Shaping a minibinder for a Bacillus sigma 54-interacting transcriptional regulator

A phenylalanine projects from a helix of the target, a sigma 54-interacting transcriptional regulator from Bacillus, and side chains from the first and third helices of a 69-residue minibinder gather around it. Nothing here rests on a binding experiment: every structure and outcome is computed.

Target sequence: MAKQFTKNDQPVLITGEIGTGKSRFAQEMAHSFAAQASMKYIYCPIVDEVTLQEAFTHAANHVLYLDEVSAFSIPMQHQVIRFLEDSPATKIIASSSLSLEAMSVSSSFLPELFYRLNVLHIP

Starting binder: SYEERLNNRKINIFFRFVRAVAEDDDERAEEYVRMLESIIAILEKSEDPTIRKEARIIKTYIEMYKAMQ

The two are predicted to dock like this:
Amino acid sequence: MAKQFTKNDQPVLITGEIGTGKSRFAQEMAHSFAAQASMKYIYCPIVDEVTLQEAFTHAANHVLYLDEVSAFSIPMQHQVIRFLEDSPATKIIASSSLSLEAMSVSSSFLPELFYRLNVLHIP
Amino acid sequence: SYEERLNNRKINIFFRFVRAVAEDDDERAEEYVRMLESIIAILEKSEDPTIRKEARIIKTYIEMYKAMQ
């Protein structure tokens, strides 16, 4: 089956150190756009498992932005993996100021989730 | 539909633009600006107010980026 670009877009992972010049402006653009547009925005450091599950329930046919995904606990990372498996048409964009690869080595981030998000990595 | 596909392309290019700016890659950032301006010119005239609003938001960020150059 041919997949339409708009309905089956692969996840996008945005990485980069926060707090300098143009990098800070870029993060402000991404955050402000996601908050104002018709996207579902999640600031991962302050979200718990119940709130995340509720957001996933309402994410169908939306673009979901996971800001600072490295902050998710292991159980929450499993929730993301399950959601990606159950809802392949939902477009996910994730950001992380920390190296998800390095966290994968230290067992703070699931390798499976890193590989699923890193399909279209934009360093 | 054509407009839905164009709106999706807008979103993808915008986040690529965000990344290019974060990397201080002005050459790629300016390429994405040109692509976004082309798309925004169309979507600003959409009958869907949500699409129009998103286009104006992106236009504002493009103007801010250019002012930093």
């Amino acid at each position: 089956m041919a997949k339409q670009f708009t309905k089956n877009d692969q996840p996008v992972l945005i990485t980069g150190e926060i707090g300098t010049g143009k990098s800070r402006f870029a993060q402000e653009m991404a955050h402000s756009f996601a908050a104002q547009a018709s996207m579902k925005y999640i600031y991962c450091p302050i979200v718990d498992e119940v709130t995340l599950q509720e957001a996933f329930t309402h994410a169908a046919n939306h673009v979901l932005y996971l800001d600072e995904v490295s902050a998710f606990s292991i159980p929450m990372q499993h929730q993301v993996i399950r959601f990606l498996e159950d809802s392949p048409a939902t477009k996910i964009i994730a950001s992380s100021s920390l190296s998800l690869e390095a966290m994968s080595v230290s067992s703070s981030f699931l390798p499976e989730l890193f590989y699923r998000l890193n399909v279209l990595h934009i360093p | 539909s054509y407009e839905e596909r164009l709106n999706n392309r807008k979103i993808n290019i915008f986040f690529r633009f965000v990344r290019a700016v974060a990397e201080d890659d002005d050459e790629r950032a300016e390429e994405y600006v040109r692509m976004l301006e082309s798309i925004i010119a169309i979507l600003e005239k959409s009958e869907d107010p949500t699409i129009r609003k998103e286009a104006r938001i992106i236009k504002t960020y493009i103007e801010m980026y250019k002012a930093m150059q």

That phenylalanine, target Phe33, shares a hydrophobic surface with target Met29. Each candidate below changes the binder alone, starting from the best design so far, and is compared with that design. Changes carry forward only where stated.

Binder Tyr65, in helix 3, only grazes target Phe25. With glutamate in place of Tyr65, is the target predicted to be held more firmly?

Prediction: No, far less firmly. No reliable bound arrangement emerges. A charge may be unwelcome near this hydrophobic surface, but so faint a contact hardly explains the loss.

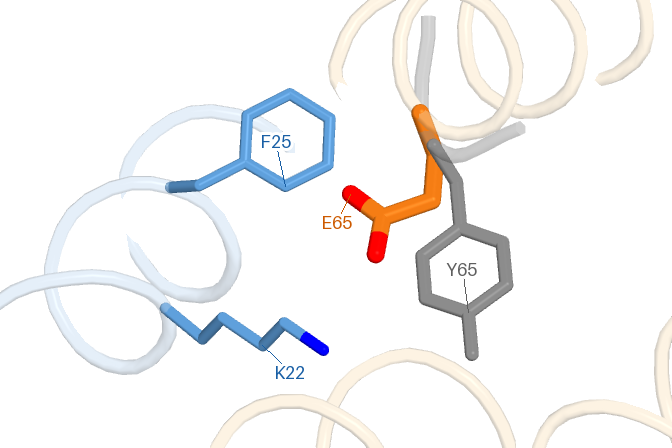
Glutamate in place of Tyr65 near target Lys22 and Phe25, with the old side chain gray, the new one orange and target residues blue. The close-ups each come from a single predicted structure, whose polar contacts are dashed; the text goes by what most predictions agree on, which may be fewer bonds.

In binder helix 1, Phe14 rests against target Met29 and Phe33, and Phe17 against Met29. How does modelled binding look with arginine in place of Phe14 and isoleucine in place of Phe17?

Prediction: Very poor; binding deteriorates sharply. The binder cannot be placed with confidence. Burying arginine is plausibly costly, though either change could be responsible.

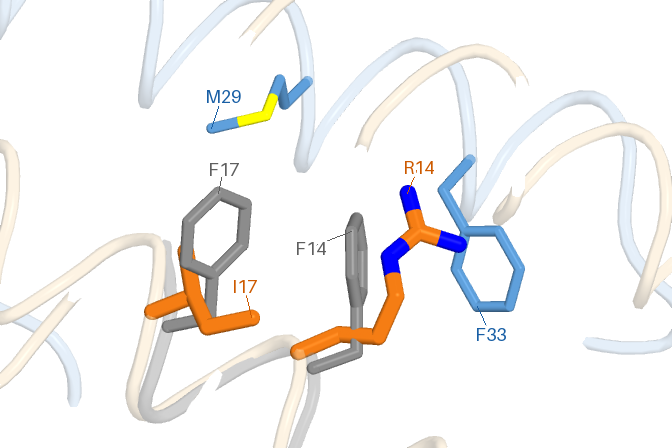
Arginine and isoleucine in place of Phe14 and Phe17, with target Met29 and Phe33.

Does methionine in place of Tyr65, the ring that skims target Phe25, gain or lose predicted affinity?

Prediction: It loses a great deal. The complex has no dependable geometry. Since a nonpolar replacement fares as badly as glutamate, the tyrosine itself may matter, for reasons its contacts do not reveal.

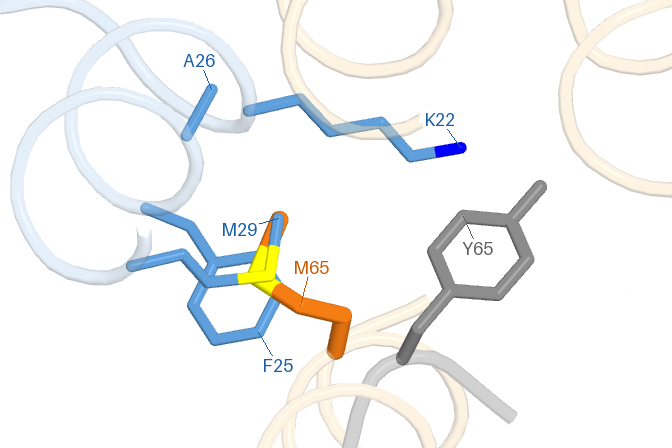
Methionine in place of Tyr65, with target Phe25 and Met29.

Binder Phe15 nestles among the target's Ile14, Ala30, Phe33, Met39, Tyr65 and Ile93. What happens to predicted affinity with methionine in place of Phe15?

Prediction: It falls. The binder's placement becomes uncertain. A thin, flexible chain probably fills this broad pocket less well than a ring.

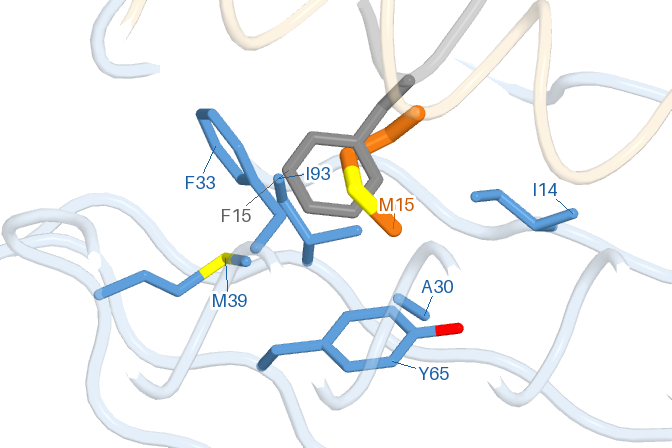
Methionine in place of Phe15, among target Phe33, Met39, Tyr65 and Ile93.

Binder Tyr61, in helix 3, touches target Met29 and hydrogen-bonds to target Ser32. Up, down or flat: computed binding with tryptophan in place of Tyr61?

Prediction: Flat. Tryptophan meets target Phe25, Glu28, Met29 and Ser32, and binder Tyr65 settles against Phe25. The added packing may simply offset the lost hydrogen bond.

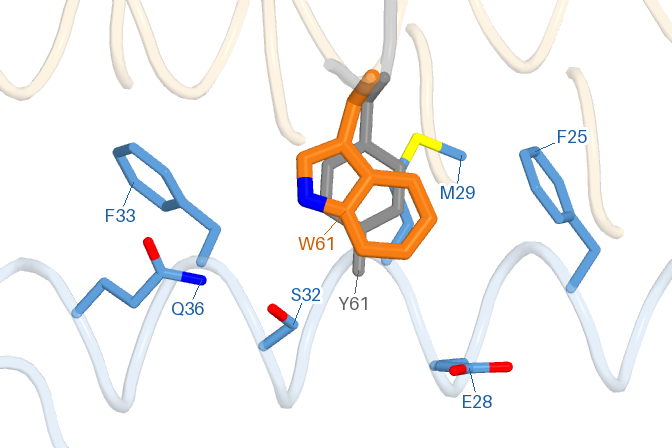
Tryptophan in place of Tyr61, with target Phe25, Glu28, Met29 and Ser32.

Is modelled complex formation favoured or disfavoured by leucine in place of Tyr61, the same neighbour of target Met29 and Ser32?

Prediction: Favoured, and the change is kept. Leucine lies against target Met29 and Phe33, while binder Tyr65 again meets target Phe25. Compact hydrophobic packing that reaches Phe33 seems to suit this spot better than either ring.

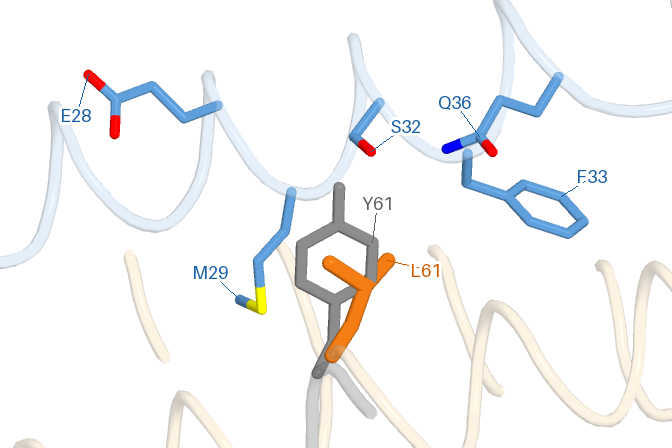
Leucine in place of Tyr61, with target Met29, Ser32 and Phe33.

Binder Phe14 leans on target Met29 and Phe33. Is the target expected to be bound more firmly with tyrosine in place of Phe14?

Prediction: No, much less firmly. No trustworthy complex results. Tyrosine adds only a hydroxyl, suggesting that this site lacks either room or a polar partner for it.

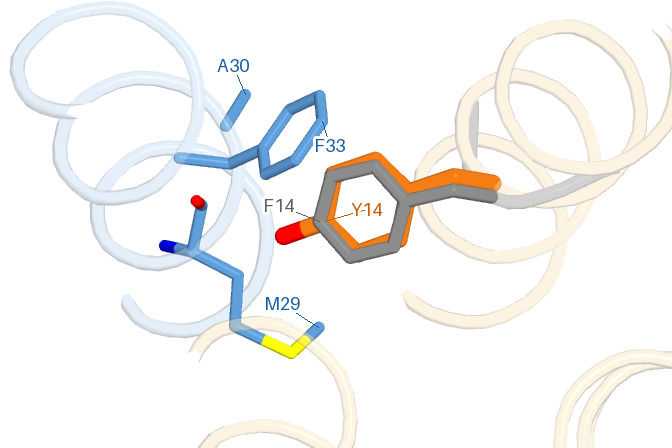
Tyrosine in place of Phe14, with target Met29, Ala30 and Phe33.

Binder Leu6, early in helix 1, makes no lasting contact with the target. How does alanine in place of Leu6 look for predicted binding?

Prediction: Unremarkable, with binding about the same. Alanine also stays clear of the target. Binder Glu54 slips off target Phe33, apparently at little cost.

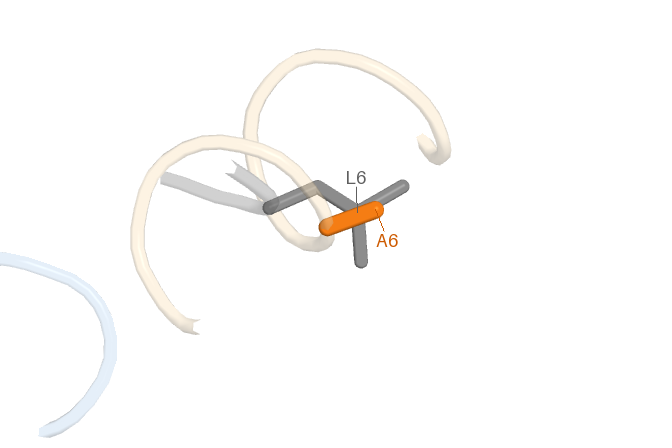
Alanine in place of Leu6, with no target residue near enough to show.

Binder Arg28, in helix 2, just brushes target Pro123. Does histidine in place of Arg28 gain or lose computed affinity?

Prediction: Neither; affinity is essentially conserved. Histidine finds no stable partner on the target, so the original touch probably contributes little.

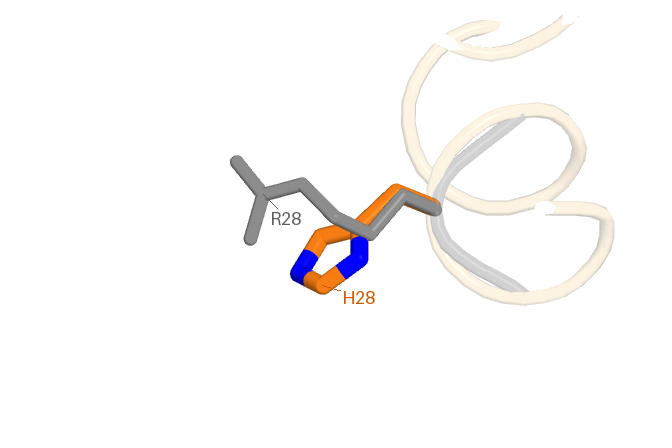
Histidine in place of Arg28, with no target residue in range.

Binder Lys53, in helix 3, lightly touches target Gln36. How does predicted affinity respond to methionine in place of Lys53?

Prediction: It holds steady. Methionine touches Gln36 just as lightly, suggesting that charge matters little at this edge.

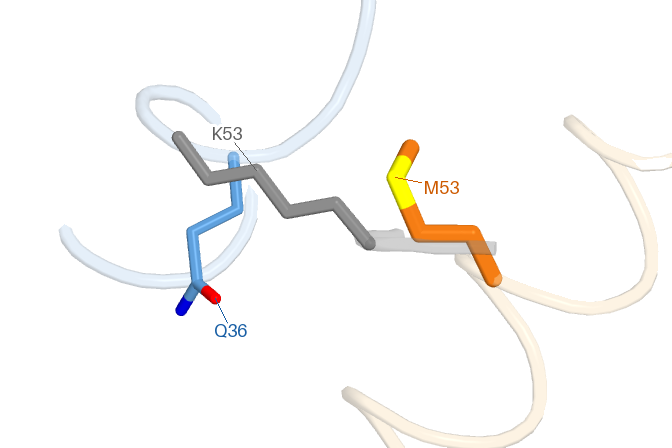
Methionine in place of Lys53, beside target Gln36.

Binder Arg16, in helix 1, lies against target Ile122. Does modelled binding go up, go down or stay flat with leucine in place of Arg16?

Prediction: Up, by a large margin, and the change is kept. Leucine contacts both Ile122 and Ile14 of the target. These nonpolar strand residues probably prefer a branched hydrocarbon to a charged group that needs water.

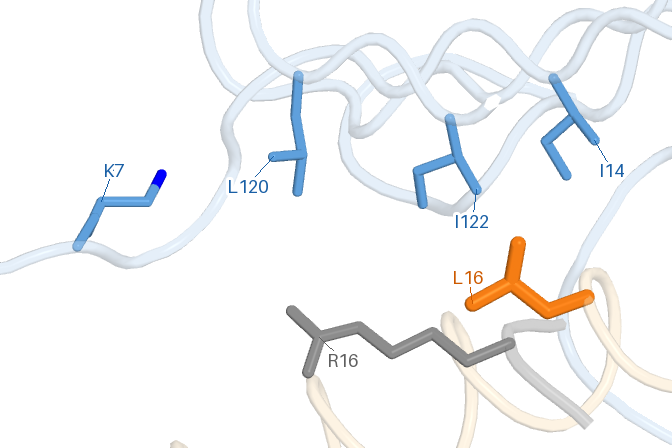
Leucine in place of Arg16, with target Ile14, Leu120 and Ile122.

Binder Leu16 now contacts target Ile14 and Ile122, and binder Leu61 contacts target Met29 and Phe33. Are phenylalanine in place of Leu16 and valine in place of Leu61 together predicted to favour or disfavour the complex?

Prediction: The complex is disfavoured. Phenylalanine additionally reaches target Val12, while the shorter valine keeps Met29 but loses Phe33. That gap may outweigh the gain, though neither change is tested alone.

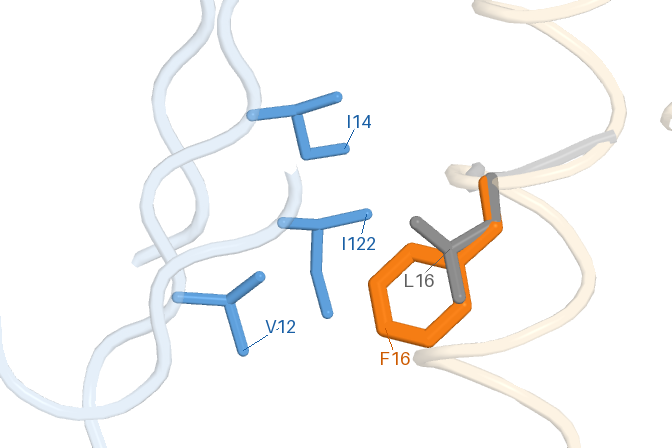
Phenylalanine in place of Leu16, with target Val12, Ile14 and Ile122.

Binder Asn12, in helix 1, hydrogen-bonds to target Lys91. Does alanine in place of Asn12 give a firmer predicted hold than the best design so far?

Prediction: No, a far weaker one. Alanine makes no persistent contact, and binder Asn8 loses its hydrogen bonds to target Lys91 and the backbone of the target's own Asn8. Binder Asp24 gains a salt bridge to target Lys22, apparently too little to replace that polar network.

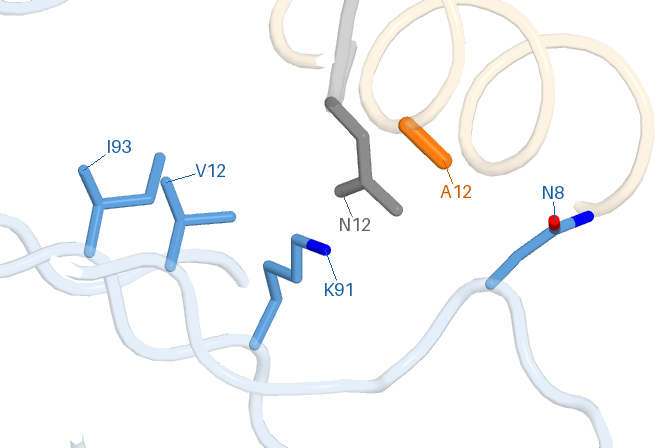
Alanine in place of Asn12, with target Asn8, Val12, Lys91 and Ile93.

Binder Arg19, in helix 1, now forms salt bridges with target Asp67 and Glu68, touches target Ile14 and Ile18, and hydrogen-bonds to target Ser95 and the Gly16 and Ser96 backbones. Binder Glu23 rests on target Gly16. How does computed binding look with glutamate in place of Arg19 and tyrosine in place of Glu23?

Prediction: Very poor; binding deteriorates greatly. The binder shifts, bringing both new residues to target His121, with glutamate also meeting target Val12 and Leu120. Binder Leu16 leaves target Ile14. Repulsion from the target's acidic pair is a likely cause, though tyrosine may contribute.

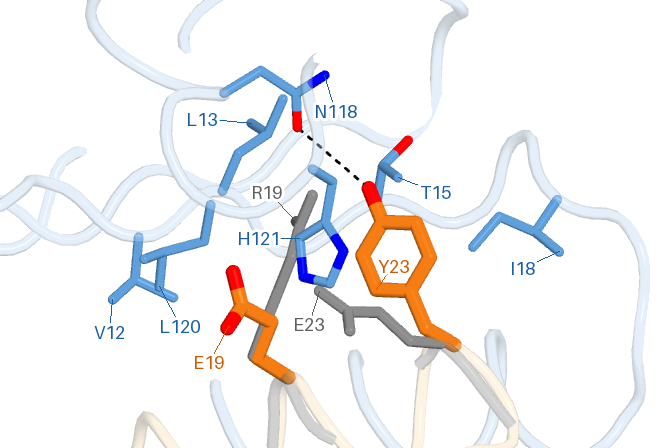
Glutamate and tyrosine in place of Arg19 and Glu23, with target Val12, Leu120 and His121.

Binder Glu54, in helix 3, sits against target Phe33 and Ala37. Is affinity expected to be gained or lost with lysine in place of Glu54?

Prediction: Lost. Lysine keeps only Ala37, and binder Lys53 loses a hydrogen bond to the backbone of target Gln36. Adjacent positive charges may unsettle this stretch of helix.

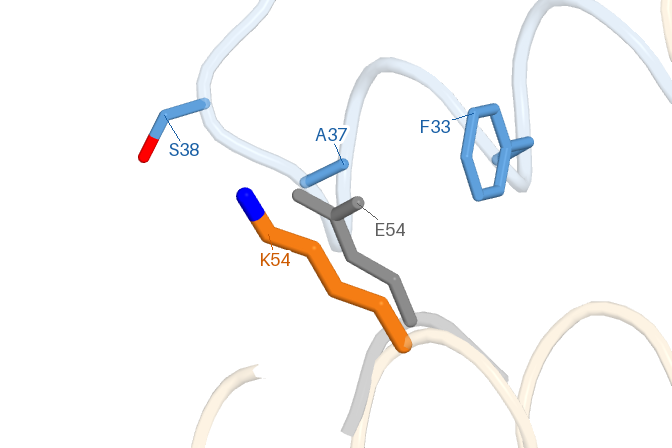
Lysine in place of Glu54, with target Phe33, Ala37 and Ser38.

Binder Glu23 ends helix 1 against Gly16, in a glycine-rich target loop. What does aspartate in place of Glu23 do to predicted affinity?

Prediction: It falls steeply. Aspartate merely skims the loop. Binder Arg19 loses its salt bridge to target Asp67 and its packing against target Ser95, and binder Asp24 leaves target Gly19. A negative charge held closer to the helix may disturb these neighbours.

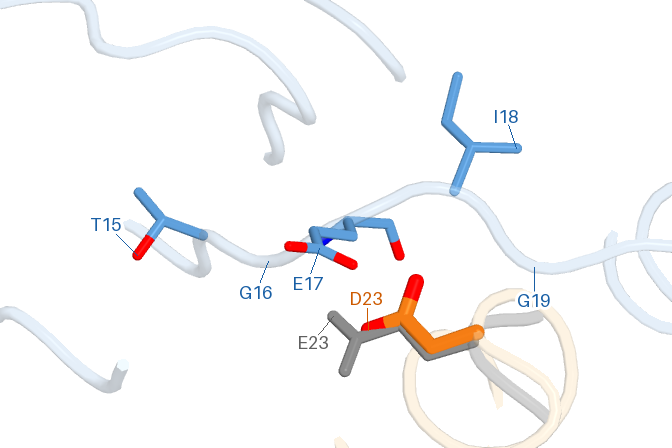
Aspartate in place of Glu23, beside target Gly16 through Gly19.

Binder Ile11, in helix 1, contacts target Val63, and the binder's terminal Gln69 hydrogen-bonds to target Lys22. Up, down or flat: modelled binding with alanine in place of Ile11 and tyrosine in place of Gln69?

Prediction: Far down. Alanine scarcely reaches target Ile93, while tyrosine lies against target Lys22 and Phe25 without the hydrogen bond. Binder Asn8 also loses its bonds to target Asn8 and Lys91. A loosened helix 1 could explain the loss, but the two effects cannot be separated.

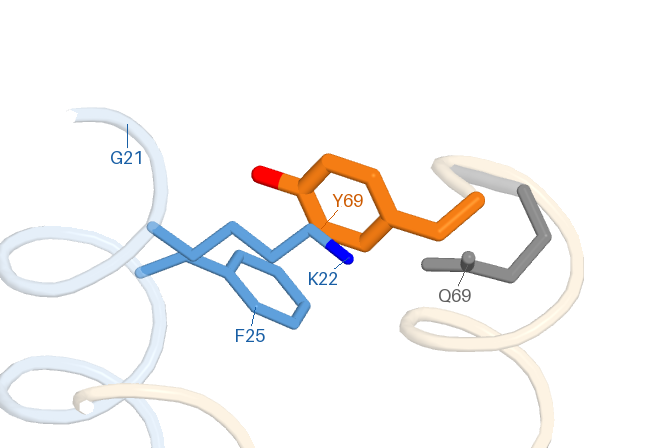
Tyrosine in place of Gln69, with target Gly21, Lys22 and Phe25.

Binder Ala22, late in helix 1, touches target Ser23 and shares a backbone hydrogen bond with target Gly19. Is computed complex formation favoured or disfavoured by methionine in place of Ala22?

Prediction: Disfavoured. Methionine keeps those contacts and adds target Ala26 and Gln27, but binder Arg19 loses touch with target Ile18. The extra bulk may spoil the close fit against the loop.

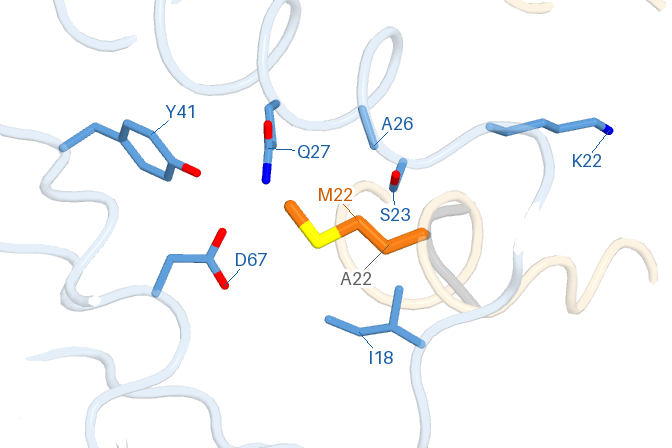
Methionine in place of Ala22, with target Ile18, Ser23, Ala26 and Gln27.

Binder Glu23 rests on target Gly16, and binder Met68, in helix 3, on target Lys22 and Phe25. With serine in place of Glu23 and tyrosine in place of Met68, is the target predicted to be bound more firmly?

Prediction: Yes, more firmly, and both changes are kept. Serine hydrogen-bonds to the backbone of target Glu17, and tyrosine retains methionine's partners. Binder Asn8 trades its bond to the target Asn8 backbone for one to target Asp9. A small neutral donor may suit the loop, and a ring may suit Phe25, but neither can be credited alone.

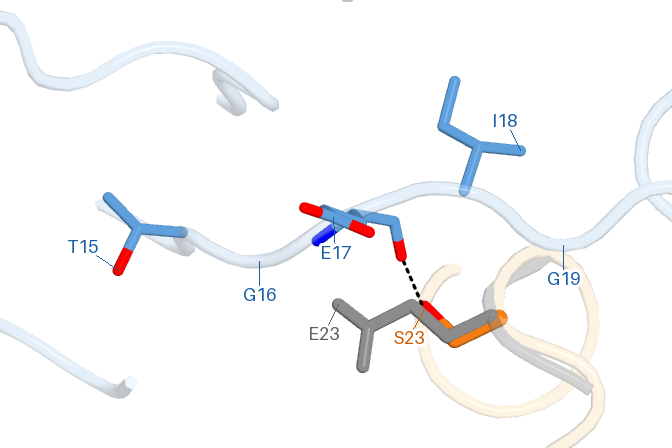
Serine in place of Glu23, with target Gly16, Glu17 and Ile18.

The best design overall carries leucine in place of both Arg16 and Tyr61, serine in place of Glu23 and tyrosine in place of Met68. Its predicted binding is far better than that of the starting binder.

Final binder: SYEERLNNRKINIFFLFVRAVASDDDERAEEYVRMLESIIAILEKSEDPTIRKEARIIKTLIEMYKAYQ

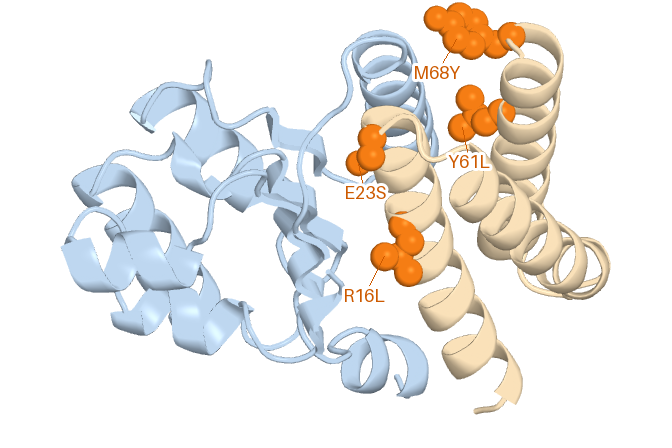
The whole final complex, with the target pale blue, the binder pale orange and side chains that differ from the start as orange spheres.

The predictions favour a closely fitted hydrophobic centre. On the binder, that means phenylalanine at 14 against target Phe33, phenylalanine at 15 in the adjoining pocket, leucine at 16 against target Ile14 and Ile122, and leucine at 61 against target Met29 and Phe33. They also favour keeping binder Glu54 by target Phe33 and binder Tyr65 by target Phe25.

Around that centre, they favour precise polar contacts: binder Asn8 and Asn12 with target Lys91, and binder Arg19 with target Asp67 and Glu68, although Arg19 is changed only as part of a pair. The glycine-rich loop appears to prefer a small residue at binder position 22, while binder Ser23 and Tyr68 are supported only together. Binder positions 6, 28 and 53 tolerate the replacements tried.

The predictions argue against a hydroxyl on binder Phe14, methionine at 15 or 22, aspartate at 23, lysine at 54 and probably a reversed charge at 19. Larger side chains that simply touch more of the target are no guarantee of better predicted binding.